User: A leucine on one strand of my target, a thioesterase domain-containing protein from Lactobacillaceae, lies among the nonpolar side chains of a nanobody. How do the chains meet around it?

Target: MNILENFGIKIQHLDPQKTEITMAVTDRTKQPYGLLHGGMNSVLAETAASLAANAYLPEEKVAVGVNIETHHLKAVTGGELSAQATPLHLGQRLMVYQVAIHLVGNPELTSMSTVTLTAQPAPK

Starting nanobody: QLQLVESGGGLVQAGGSLRLSCTASGSMSNSGWFRQGPGKEREFVAVIMGARGDTYYVDSVKGRFTISRDNAKNTLYLQMNSLKSEDTAVYYCAARRSSDLDFDYWGKGTRVTVSS

Model: That is target L14, numbering each chain sequentially, without an antibody scheme. Binder F44, M49 and Y56 cover it and the adjoining strand and helix surface. Binder S29, A51 and R69 meet E59 in a target loop, while binder D59 pairs with target K10. All structures and binding changes here are computed, not measured.

User: Would a candidate with S to M at position 29 bind less well than the start?

Model: Yes, it is predicted to bind far less well. Binder S29, in CDR1, hydrogen bonds to the backbone of target E59. Methionine lacks the hydroxyl and needs more room, but this candidate cannot be placed reliably, so the cause is uncertain.

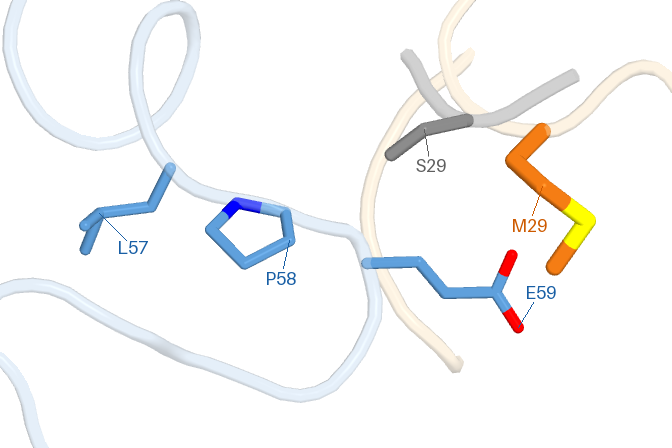
S to M at position 29, with the old side chain gray, the new one orange and target L57, P58 and E59 blue. These views use one predicted model apiece and draw its polar contacts as dashes; a bond that most other predictions lack is treated as absent in the text.

User: Where does T to Y at position 55, with L to N at position 101, stand?

Model: Behind the start, in the predictions. Binder L101, in CDR3, rests against target P58 and Q92, whereas asparagine finds no lasting partner. Neither residue at binder position 55 makes steady contact. Lost nonpolar packing is a plausible cause, though the substitutions are not separated.

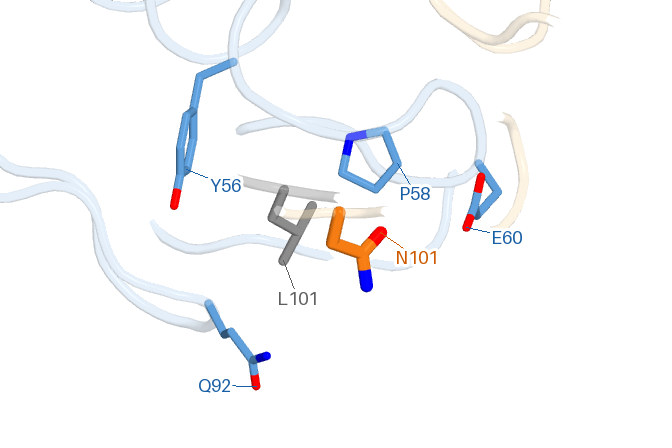
L to N at position 101, with target Y56, P58 and Q92.

User: Does S to H at position 29, with Y to M at position 56, undermine what the start does well?

Model: Yes, predicted binding suffers greatly. The serine bonds to target E59, and binder Y56 spreads its ring over target L4, I11, L14 and L51. With both replaced, no trustworthy arrangement emerges, and the blame cannot be divided.

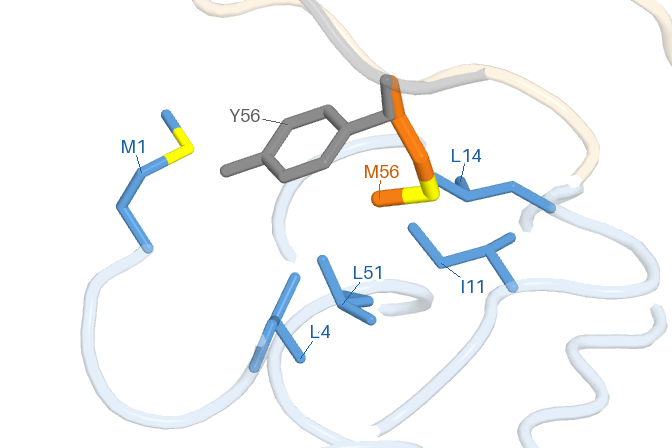
Y to M at position 56, laid onto the earlier design's pose beside target L4, I11, L14 and L51.

User: Tell me whether N to F at position 30 gains or loses affinity.

Model: It gains predicted affinity and becomes the best design so far. Binder N30 hydrogen bonds to the backbone of target N54, A55 and L57; phenylalanine instead lies against target L14, D15, P16 and A55. Covering this largely nonpolar patch seems to outweigh the lost hydrogen bonds, including those from binder S29 and D59.

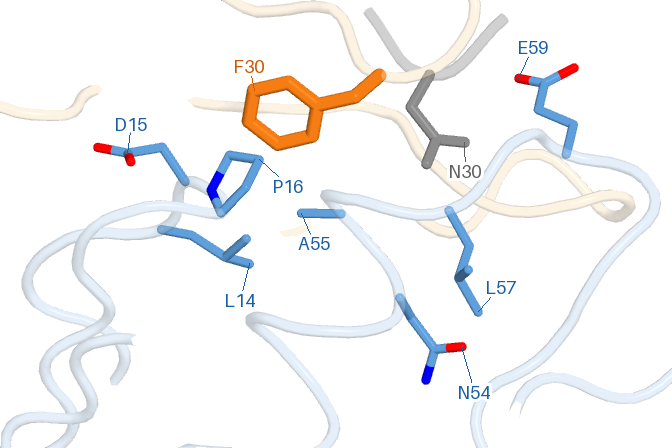
N to F at position 30, with target L14, D15, P16, N54, A55 and L57.

User: Were that design to carry M to V at position 49, how would it fare?

Model: Likely far worse. Binder M49, in CDR2, reaches target L14, L51, N54 and A55, while valine keeps only N54. The short, branched side chain apparently cannot span from helix to strand.

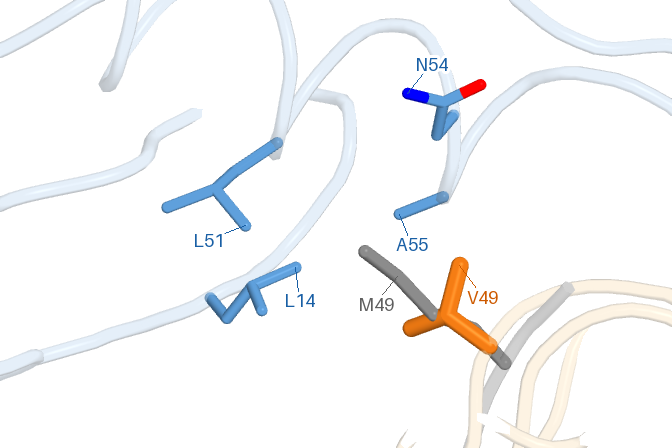
M to V at position 49, with target L14, L51, N54 and A55.

User: Would Y to L at position 56, with R to V at position 96, bind less well than the best design so far?

Model: Yes, much less well, by prediction. The candidate gives up the binder's ring on target L4, I11, L14 and L51, and the arginine now resting on target P16. Its placement is too uncertain to describe new contacts or single out either substitution.

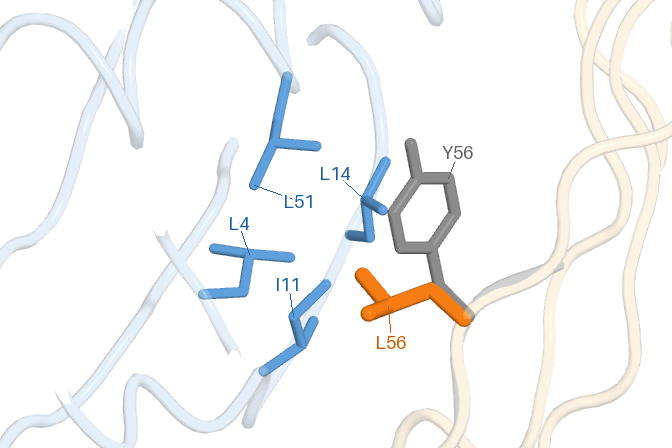
Y to L at position 56, laid onto the earlier design's pose beside target L4, I11, L14 and L51.

User: Where does S to V at position 29 stand?

Model: Far behind the best design so far, as modelled. Binder S29 now sits against target E59. Valine only grazes target P58 and E59, and binder L101 loses its contact with P58. A branched side chain may fit poorly beside this loop.

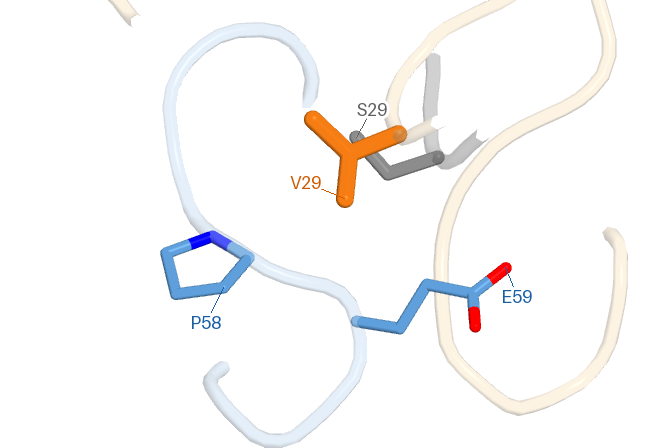
S to V at position 29, with target P58 and E59.

User: Does R to K at position 96, with R to S at position 97, undermine the design?

Model: No, it is predicted to improve binding, and both substitutions carry forward. In CDR3, binder R96 touches target P16, whereas lysine lies along target Y56, which binder L101 stops touching. Position 97 has no steady partner before or after. The contacts do not reveal which substitution helps.

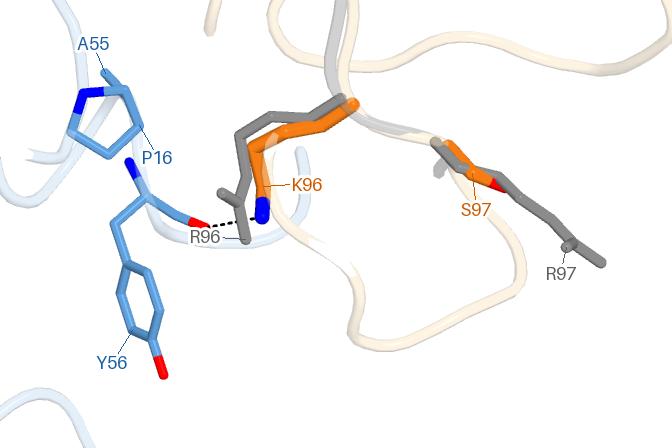
R to K at position 96 and R to S at position 97, with target P16, A55 and Y56.

User: How would a candidate with M to V at position 49 and A to K at position 51 fare?

Model: Likely worse than the best design so far. Valine again loses target L14, L51 and A55. Binder K51 keeps alanine's backbone hydrogen bond with target E59 and adds packing there, which apparently cannot replace the methionine's reach.

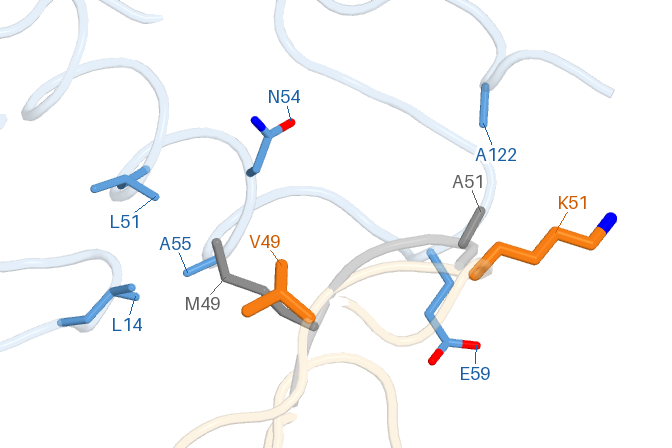
M to V at position 49 and A to K at position 51, with target L14, L51, N54, A55 and E59.

User: Tell me whether M to H at position 28, with F to Q at position 103, gains or loses affinity.

Model: It loses a great deal of predicted affinity. Binder M28 only brushes target E59, and F103 and both replacements lack stable target contacts. Yet binder S29 comes off target E59, and binder F30 off target D15 and P16. One or both original residues may support the binder's loop shapes.

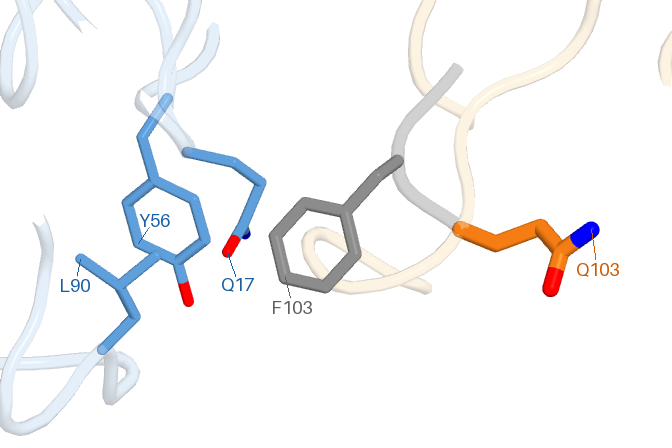
F to Q at position 103, with target Q17, Y56 and L90.

User: Would K to Y at position 96 bind less well?

Model: Yes, the computed loss is large. Tyrosine trades the lysine's contact with target Y56 for target P16. Binder L101 regains target Y56, but binder S29 loses target E59, suggesting that the ring disturbs the wider fit.

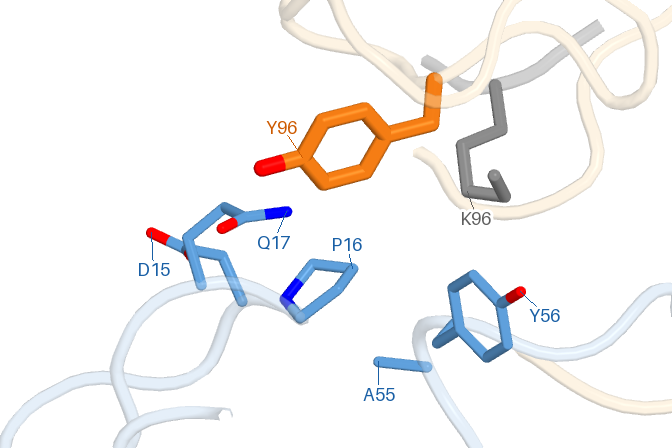
K to Y at position 96, with target D15, P16 and Y56.

User: Where does D to L at position 104 stand?

Model: Ahead in the predictions, making it the best design so far. Binder D104, late in CDR3, hardly reaches target P16; leucine settles against it, and binder K96 now does too. A nonpolar side chain suits the proline ring. Removing the acid may also ease repulsion from target D15, which lies near it in the starting design.

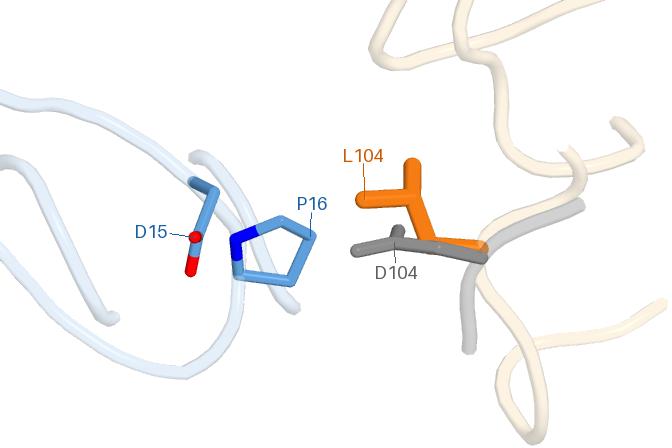
D to L at position 104, with target D15 and P16.

User: Does A to N at position 51 undermine that design?

Model: Yes, modelled binding weakens. Asparagine hydrogen bonds to target N54 and the backbone of target K61, and leans on N54 and E59. However, alanine's backbone bond to target E59 disappears, along with binder R69's salt bridge to it and binder F30's contact with target L14. The new bonds seem not to repay those losses.

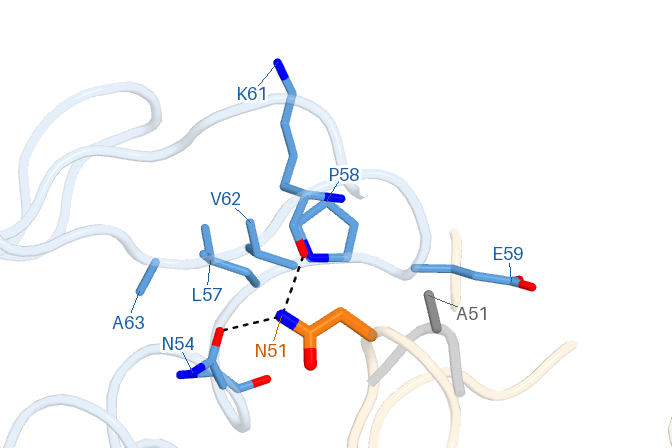
A to N at position 51, with target N54, E59 and K61.

User: Tell me whether G to H at position 50 gains or loses affinity.

Model: It loses affinity, as computed. Binder G50 just skims target E59, while histidine hydrogen bonds to target N54 and presses against N54 and V62. Neighbouring binder M49 loses target L14 and L51, so the added bulk probably displaces more valuable packing.

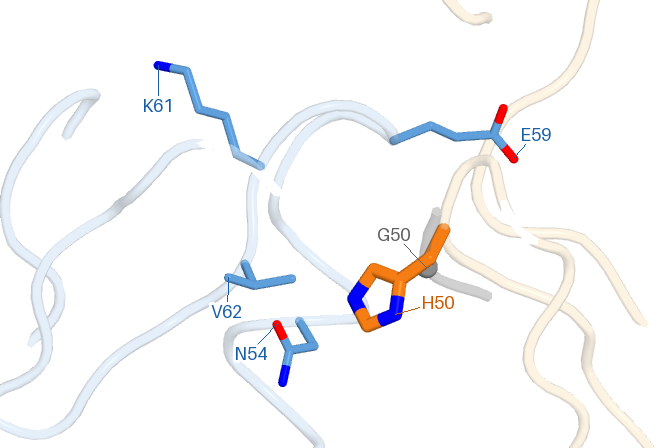
G to H at position 50, with target N54, E59 and V62.

User: Were the binder to carry K to F at position 96, how would it fare?

Model: Likely worse. Binder K96 now touches target P16 and hydrogen bonds to the backbone of target Y56. Phenylalanine touches both, but its ring cannot donate that bond, and binder L104 loses P16. Either loss may contribute.

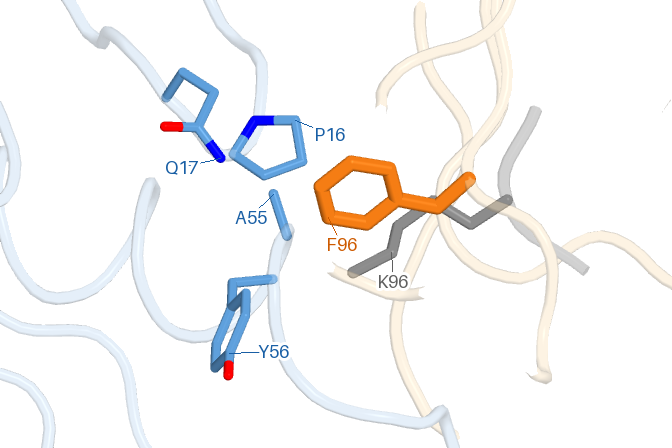
K to F at position 96, with target P16 and Y56.

User: Would S to R at position 29 bind less well than the best design so far?

Model: Yes, it is expected to bind less well. Both serine and arginine lie against target E59, and no salt bridge appears despite arginine's opposite charge. The contacts leave this drop unexplained.

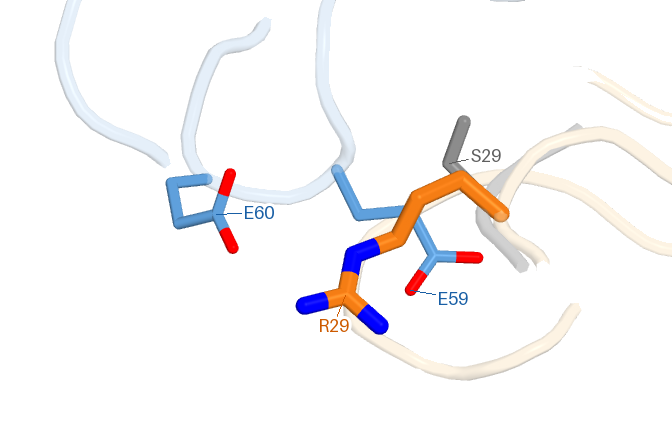
S to R at position 29, with target E59 and E60.

User: Which candidate ranks highest overall?

Model: The one combining N to F at position 30, R to K at position 96, R to S at position 97 and D to L at position 104. It is predicted to bind far better than the start, with a confidently modelled interface.

Its sequence: QLQLVESGGGLVQAGGSLRLSCTASGSMSFSGWFRQGPGKEREFVAVIMGARGDTYYVDSVKGRFTISRDNAKNTLYLQMNSLKSEDTAVYYCAAKSSSDLDFLYWGKGTRVTVSS

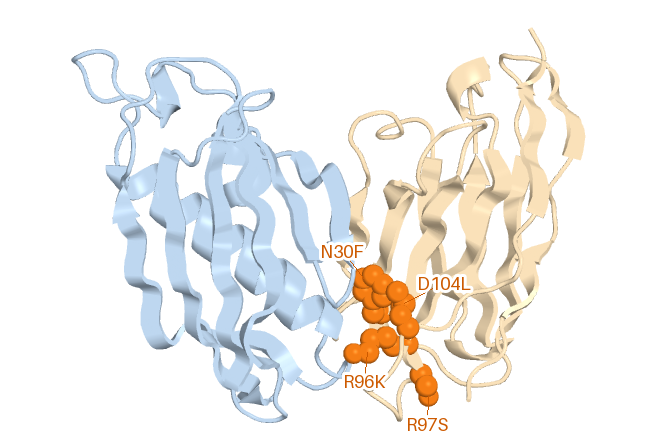
The whole final complex, with the target pale blue, the binder pale orange and side chains that differ from the start as orange spheres.

User: What does this target want from a binder?

Model: The predictions favor broad nonpolar coverage around target L14, with aromatic rings at binder positions 30, 44 and 56 and a long, flexible methionine at 49. Beside target P16, they favor leucine over aspartate at binder position 104, and lysine over an aromatic ring at 96, accompanied by serine at 97. Polar contacts complete the interface: binder D59 pairs with target K10, while binder R69 and the backbone of A51 hold target E59.

Near that target loop, the predictions favor keeping binder S29, G50 and A51 small. They argue against shortening binder M49, and against the paired substitutions that remove binder Y56, L101, or M28 and F103. They also discourage adding a hydrogen bond at the expense of packing on target L14.